Editing a minibinder against acetylglutamate kinase

This site on acetylglutamate kinase from Pseudomonadota posed the problem of covering a largely oily, helical surface with polar groups scattered through it. Prolines, leucines and phenylalanines offered nonpolar packing, while charged side chains and exposed backbone needed either hydrogen-bond partners or access to water.

Target sequence: MDDPARDTSFAPTLLDLEQLARRALLRLPAPFAGLLDGVLLRVEEFADEETLDSMGIEDPFELTGLYSGRPIGEPAATGDPPPTIHLYRRPLLDEWCDTGVGLERLITHVVVHEIGHHFGLSDDDMHRLEEAG

Starting minibinder, 69 residues: MSNEGLSPEEIKLKLIKIAIKTIIMLISSGFSMEEKKEVISNLKEELKDEFSEKELDYLVSILYEYLSN

Predicted starting complex, target first:
């Protein structure tokens, strides 16, 4: 349980979310580890203003995760930044509190969704399967 | 459109995409383990005309490995 002499956090930290996200990645079957080689994971409090503006998002709490970079199999130019999965802590915790879904399950869902973009799936591709069952 | 003319690697990537879509749906669903297995069985049946039995066995093995982790 928490250290009572350090009543500084009852909410999961950036490190806690990173650990959950890395667990989600490790649970993926063997072919995925090699196919995800070189993809970075970053956990931040919110997307920055430039990112939100580019996506047309006014409310920073609406963006829980983002994949930046080219999908697998597309040529990269020398010096291109590595593809990166971003998780945004404050929006994720807000959704966690609002929905009551277990935190690890929520993080797993968001991570795997962003991995879908690495493999070239659109949001629409992934949204239709989530609805159709 | 069929998988004719695709390399084994291209077909494998198609199966990986299907696996990711299926995993996302399974995470979202709240299904029991038995219901998740039924989804995988139904998916295999739906894809029988598009992929070979060996290719579908590969997909199913990926999905079952995920469920066991």
């Amino acid at each position: 349980m928490d250290d009572p002499a350090r009543d500084t956090s009852f909410a999961p930290t950036l490190l806690d979310l990173e650990q959950l996200a890395r667990r989600a990645l490790l649970r993926l079957p063997a072919p995925f580890a090699g196919l995800l080689d070189g993809v970075l994971l970053r956990v931040e409090e919110f997307a920055d203003e430039e990112t939100l503006d580019s996506m047309g998002i006014e409310d920073p709490f609406e963006l829980t995760g983002l994949y930046s970079g080219r999908p697998i199999g597309e040529p990269a130019a020398t010096g291109d930044p590595p593809p990166t999965i971003h998780l945004y802590r404050r929006p994720l915790l807000d959704e966690w509190c609002d929905t009551g879904v277990g935190l690890e399950r929520l993080i797993t869902h968001v991570v795997v969704h962003e991995i879908g973009h690495h493999f070239g799936l659109s949001d629409d591709d992934m949204h239709r399967l989530e609805e159709a069952g | 459109m069929s998988n004719e003319g695709l390399s084994p690697e291209e077909i494998k990537l198609k199966l990986i995409k299907i696996a990711i879509k299926t995993i996302i749906m399974l995470i979202s669903s709240g299904f029991s383990m038995e219901e998740k297995k039924e989804v995988i069985s139904n998916l295999k049946e739906e894809l029988k005309d598009e992929f070979s039995e060996k290719e579908l066995d590969y997909l199913v093995s990926i999905l079952y490995e995920y469920l066991s982790n």

At the start, binder helix 1 lay against target F32 and L35 and residues from R105 to L129. Binder helix 3 and the tail after it met the target between R27 and P31. All structures and binding changes here were computed predictions, not measurements. Each edit was made on the best design so far, called the parent sequence.

Trial 1. Here S to A at position 28 kept predicted binding about steady. In helix 1, the serine had hydrogen-bonded to target H109, whereas alanine, lacking the hydroxyl, rested against target E130. That bond seemed dispensable, or was offset by new contacts such as those of binder I23 with target P29 and F32. The edit was not kept.

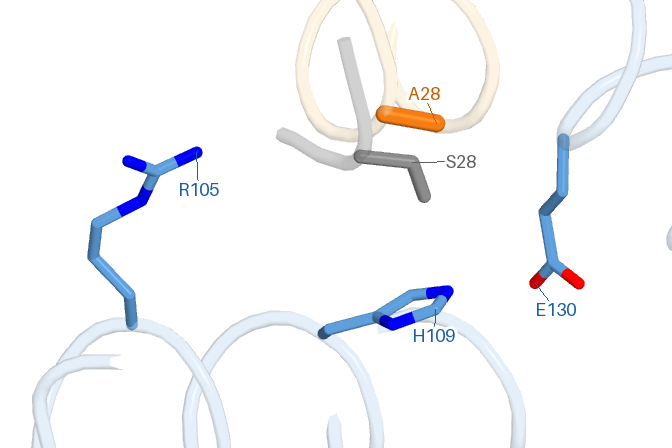
S to A at position 28 near target R105, H109 and E130, with the old side chain gray, the new one orange and target residues blue. In every panel, a dashed line is a polar contact in that particular model; the text counts only contacts that most of the models share.

Trial 2. The variant with I to W at position 27 showed a large loss of predicted affinity. This helix 1 isoleucine had touched target T108, H109 and V112, with a backbone hydrogen bond to target R105. Tryptophan kept only T108 and H109, and binder S28 lost its hydrogen bond too. The bulky ring probably kept the helix from seating closely.

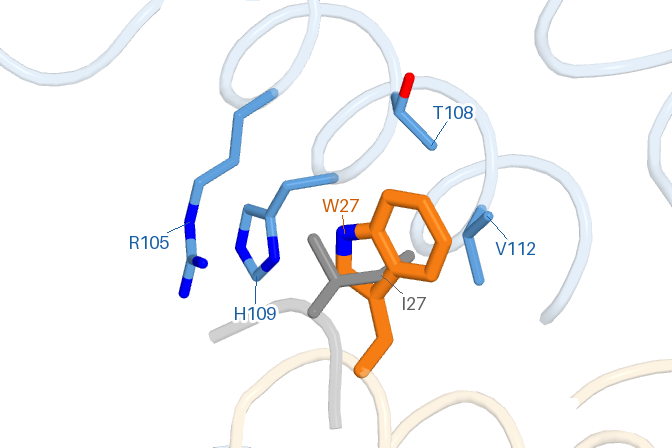
I to W at position 27, with target R105, T108, H109 and V112.

Trial 3. In short, the prediction for I to Q at position 24 was much worse. The isoleucine had reached from helix 1 to target V112 and M126, both nonpolar. The variant could not be placed reliably on the target, so its contacts were unknown, though the cost of burying a polar amide was a plausible cause.

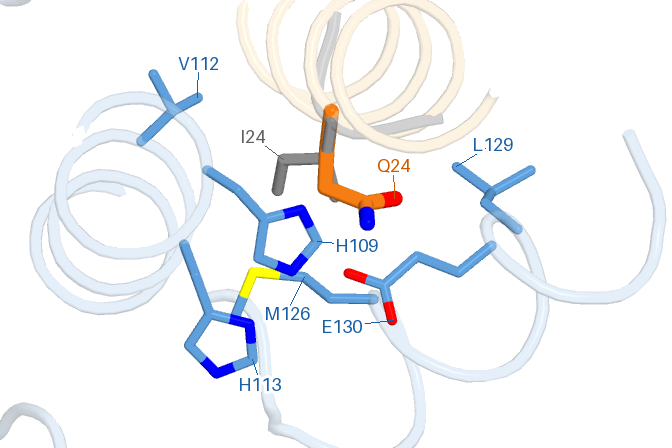
I to Q at position 24, overlaid on the parent's pose, with target V112, M126, L129 and E130.

Trial 4. The form with Y to V at position 66 was predicted to grip the target far less tightly. The helix 3 tyrosine had lain against target L28 and P29. No trustworthy arrangement emerged for the variant. Valine may have been too short to replace the ring, and it also favors helices less.

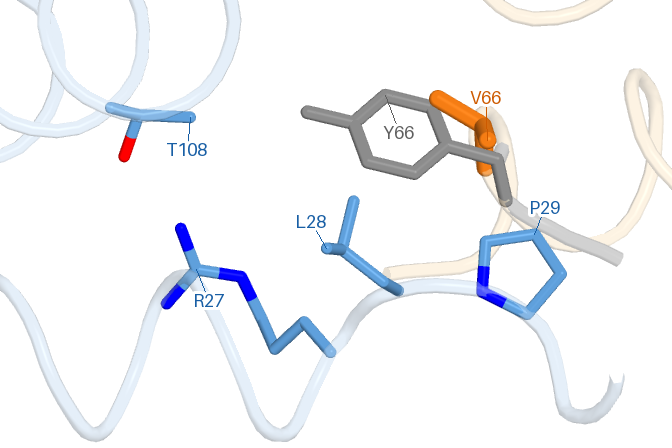
Y to V at position 66, with target R27, L28, P29 and T108.

Trial 5. With E to Q at position 65, computed binding came out about equal to that of the parent sequence. Both side chains reached from helix 3 to target P29, suggesting that the negative charge mattered little when length and polarity were preserved. The starting design remained the parent sequence.

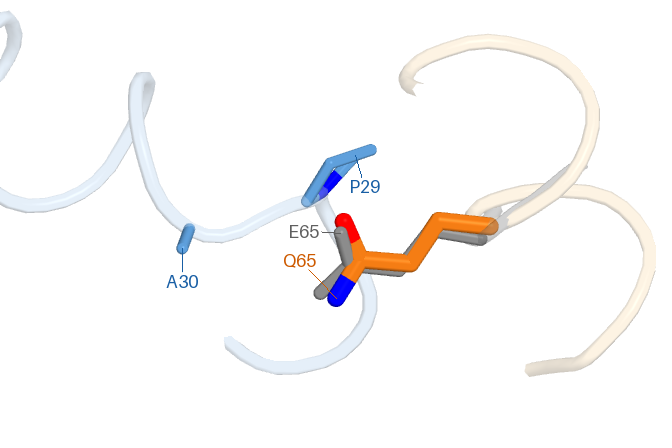
E to Q at position 65, with target P29 and A30.

Trial 6. After I to L at position 20, modelled engagement with the target intensified. In helix 1, isoleucine had touched target F32, V112, F119 and L121; leucine kept both phenylalanines and exchanged the others for I115. Binder I23, S28 and S29 gained contacts with target P29, E130 and G133, respectively, while binder I16 left target F119 and binder K17 left target L121. Moving the branch away from the backbone may have let the helix settle better. This became the parent sequence.

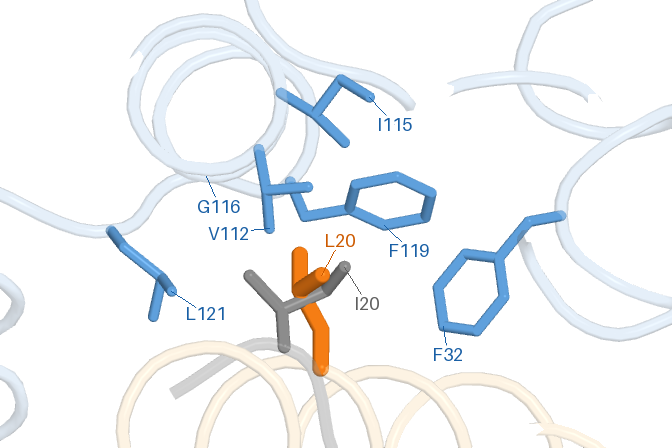
I to L at position 20, among target F32, V112, I115, F119 and L121.

Trial 7. Here I to Q at position 16 sharply lowered predicted binding. The helix 1 isoleucine had covered target P31, F32 and L35. Glutamine lost L35, and farther along the binder, contacts with target E130 and G133 disappeared. An amide probably suited this oily patch poorly, since none of its side chains could offer a hydrogen bond.

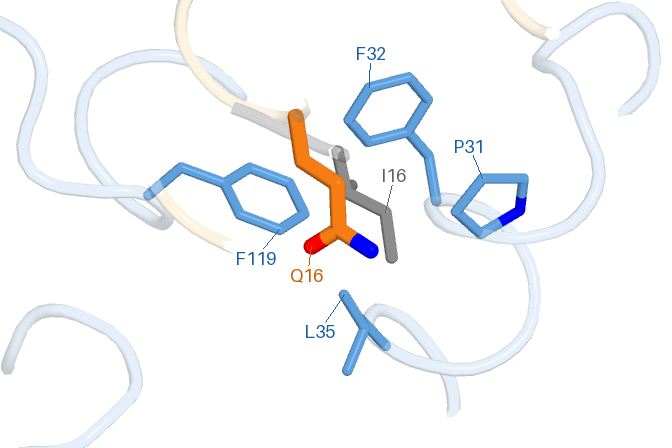
I to Q at position 16, with target P31, F32, L35 and F119.

Trial 8. The variant with A to Y at position 19 showed a large loss of predicted affinity. This helix 1 alanine had made no consistent target contact. Tyrosine reached target P29, but binder I16, L20 and I23 lost target P31, F32 and P29, respectively. The ring apparently gained its contact by displacing neighbors that had fitted better.

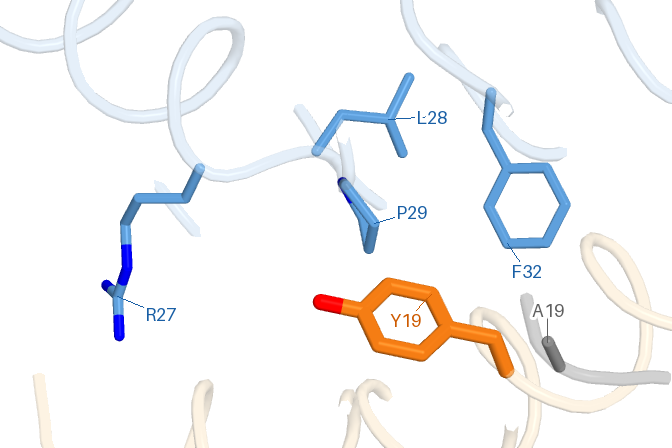
A to Y at position 19, with target R27, L28, P29 and F32.

Trial 9. In a word, the prediction for I to A at position 27 was worse. Isoleucine had supplied packing against target H109 and V112 and the backbone bond to target R105, whereas alanine only grazed R105. Taken with the tryptophan result, this suggested that a medium-sized side chain best positioned the backbone.

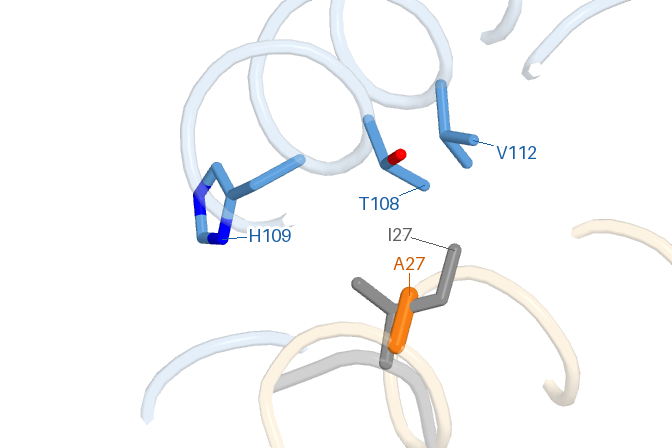
I to A at position 27, with target T108, H109 and V112.

Trial 10. The form with E to I at position 65 was expected to grip the target far less tightly. In this parent sequence, glutamate both touched target P29 and hydrogen-bonded to the backbone of target A30. Isoleucine kept only the packing, and binder I23 lost target P29. Since glutamine had been tolerated earlier, a flexible polar side chain seemed to matter more than charge.

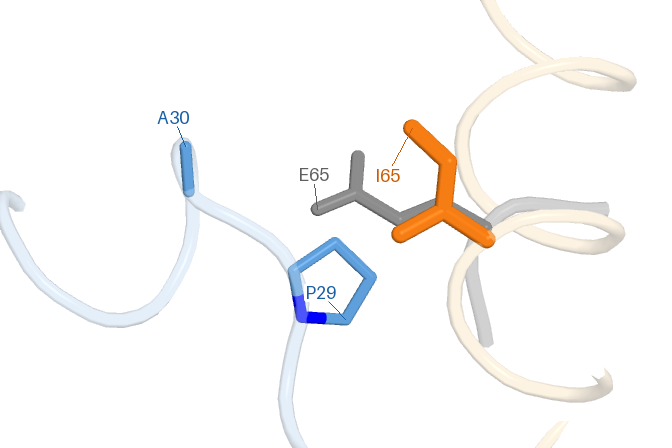
E to I at position 65, with target P29 and A30.

Trial 11. With I to V at position 23, computed binding came out weaker than for the parent sequence. Isoleucine had extended from helix 1 to target P29 and F32, while valine merely brushed target V112. One carbon fewer probably left it short of both rings.

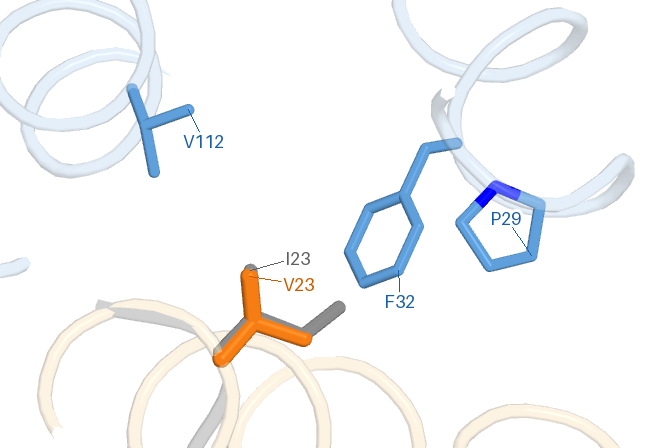
I to V at position 23, with target P29, F32 and V112.

Trial 12. After K to L at position 21, modelled engagement with the target faded. The helix 1 lysine had lain along target L121 and L129. Leucine kept both and added target D125 and M126, although binder S29 lost target G133. The contacts did not clearly explain the decline.

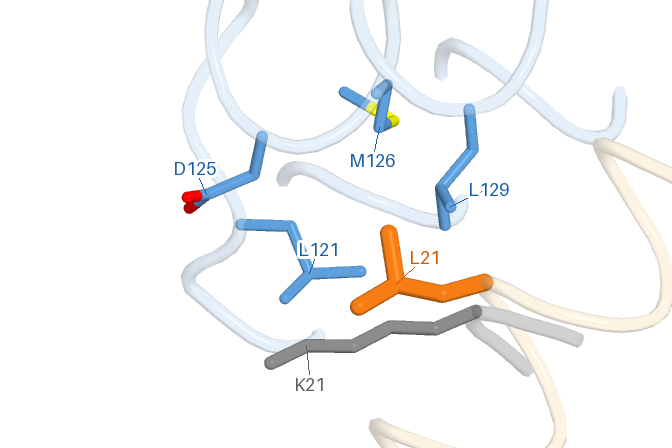
K to L at position 21, with target L121, D125, M126 and L129.

Trial 13. Here I to V at position 62 raised predicted binding. The helix 3 isoleucine had touched target P29 and P31. Valine kept only P29, while binder Y66 gained target R27. A smaller nonpolar group may have let the helix sit more comfortably against the target. The edit joined L20 in the new parent sequence.

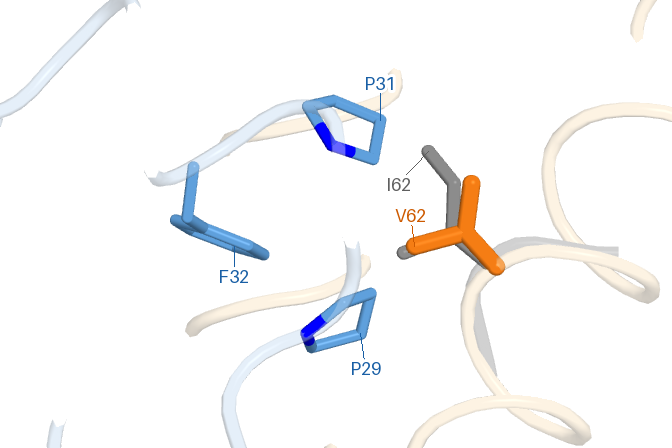
I to V at position 62, with target P29, P31 and F32.

Trial 14. The variant with V to P at position 62 showed a large loss of predicted affinity. Proline kept valine's contact with target P29 and added P31. Among other shifts, binder I23 moved from target P29 to F32, and binder M25 and S29 lost target A132 and G133. Lacking a backbone amide hydrogen, proline may have distorted helix 3.

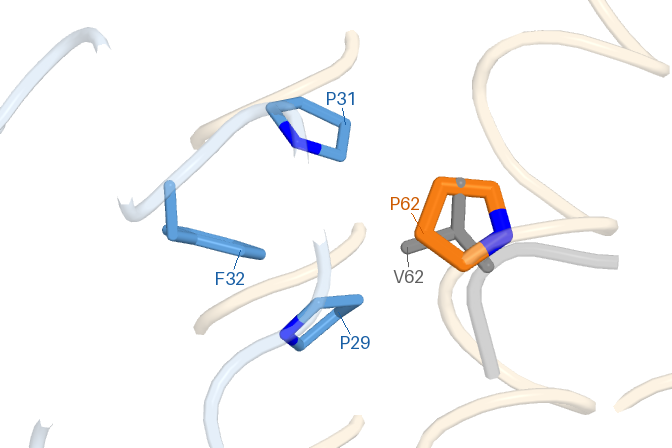
V to P at position 62, with target P29, P31 and F32.

Trial 15. Put in one word, the computed outcome of L to V at position 20 was worse. Valine held target F32 and F119 but traded I115 for L121, and binder I16, I23 and I24 lost target P31, P29 and L129, respectively. Like the original isoleucine, valine branched next to the backbone and missed target I115, suggesting that leucine's shape mattered.

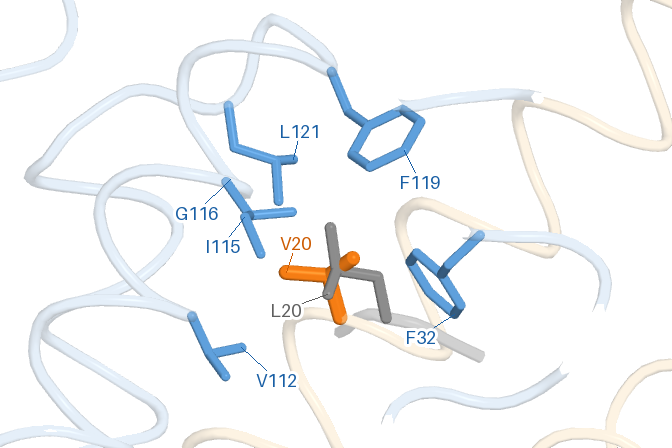
L to V at position 20, among target F32, I115, F119 and L121.

Trial 16. The form with K to V at position 21 was predicted to hold the target much less tightly. Of lysine's two target partners, valine kept L129 and lost L121. Binder I24, M25 and S29 also lost contacts, and new hydrogen bonds elsewhere did not appear to compensate. With leucine also unfavorable, lysine's long, flexible chain or its charged tip seemed useful.

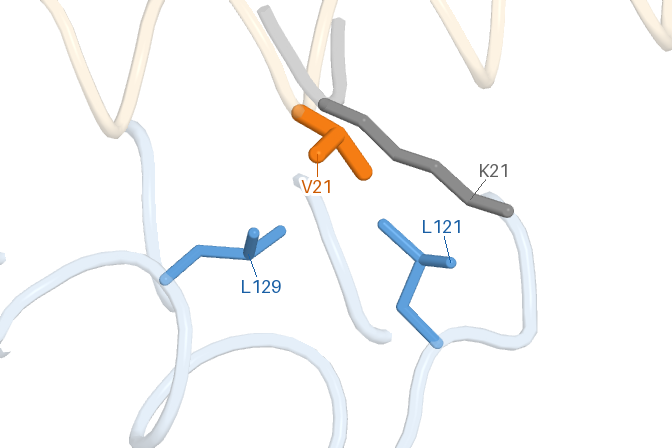
K to V at position 21, with target L121 and L129.

Trial 17. With I to Q at position 16, now alongside binder V62, computed binding came out far weaker than for the parent sequence. Isoleucine had rested against target P31, F32 and L35, all of which glutamine only skimmed. Agreement with trial 7 strengthened the inference that this patch needed a nonpolar partner.

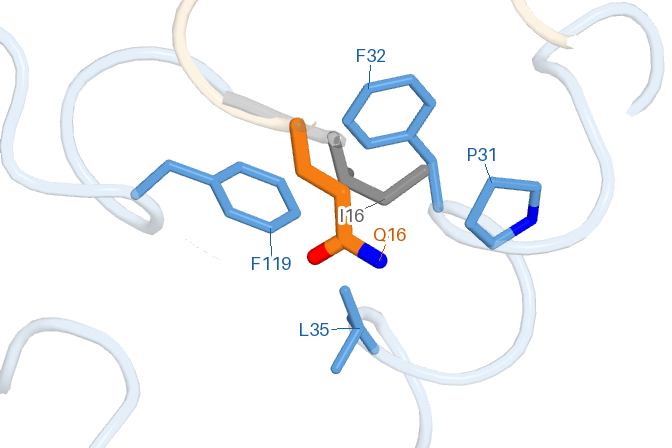
I to Q at position 16, beside target P31, F32, L35 and F119.

Trial 18. After V to S at position 62, modelled engagement with the target weakened. Serine still touched target P29, and some packing appeared elsewhere. However, binder E65 lost target P29 and its bond to the A30 backbone, and binder N69 lost its bond to the backbone of target R27. Valine's nonpolar bulk had probably helped hold this end of the binder in place.

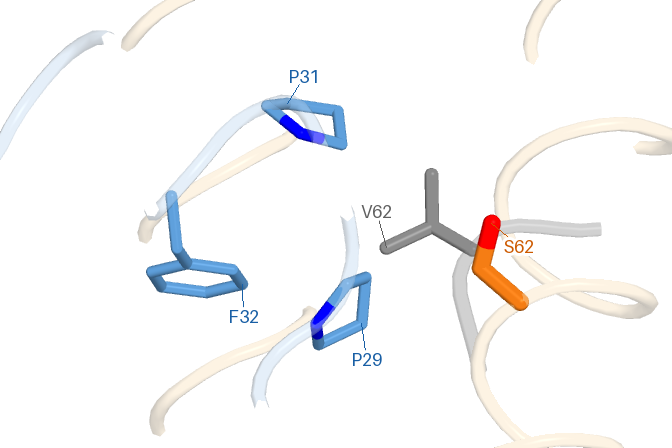
V to S at position 62, with target P29, P31 and F32.

The best design came from trial 13 and combined I to L at position 20 with I to V at position 62. It was predicted to bind far better than the start, and its interface was modelled with confidence.

Final sequence: MSNEGLSPEEIKLKLIKIALKTIIMLISSGFSMEEKKEVISNLKEELKDEFSEKELDYLVSVLYEYLSN

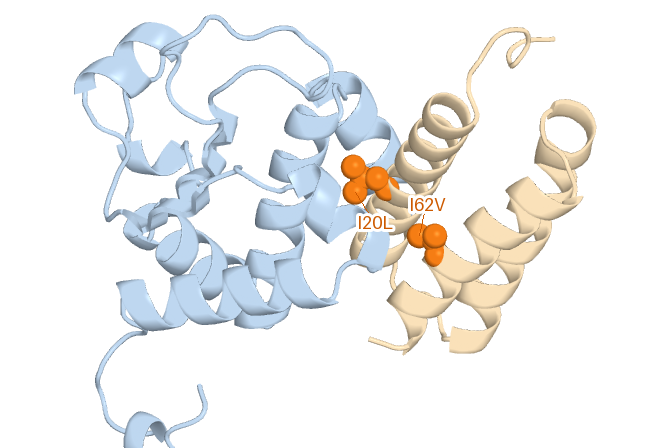
The whole final complex, with the target pale blue, the binder pale orange and side chains that differ from the start as orange spheres.

For this target, the predictions favored a closely fitted nonpolar face on binder helix 1: I16 against target P31, F32 and L35; L20 against target F32, I115 and F119; I23 against target P29; and I24 against target M126 and L129. They also favored a medium-sized I27 beside target H109 and V112, with its backbone bonded to target R105, and a long lysine at binder position 21 across target L121 and L129.

On helix 3, the preferred partners for the region around target P29 were a compact valine at position 62, a flexible polar residue at 65 and a tyrosine at 66. The predictions argued against polar replacements at binder positions 16, 24 and 62, large rings at 19 and 27, smaller side chains at 20, 23, 27 and 66, branched nonpolar residues at 21 and 65, and proline at 62. Side-chain shape appeared to matter more than simply touching more of the target.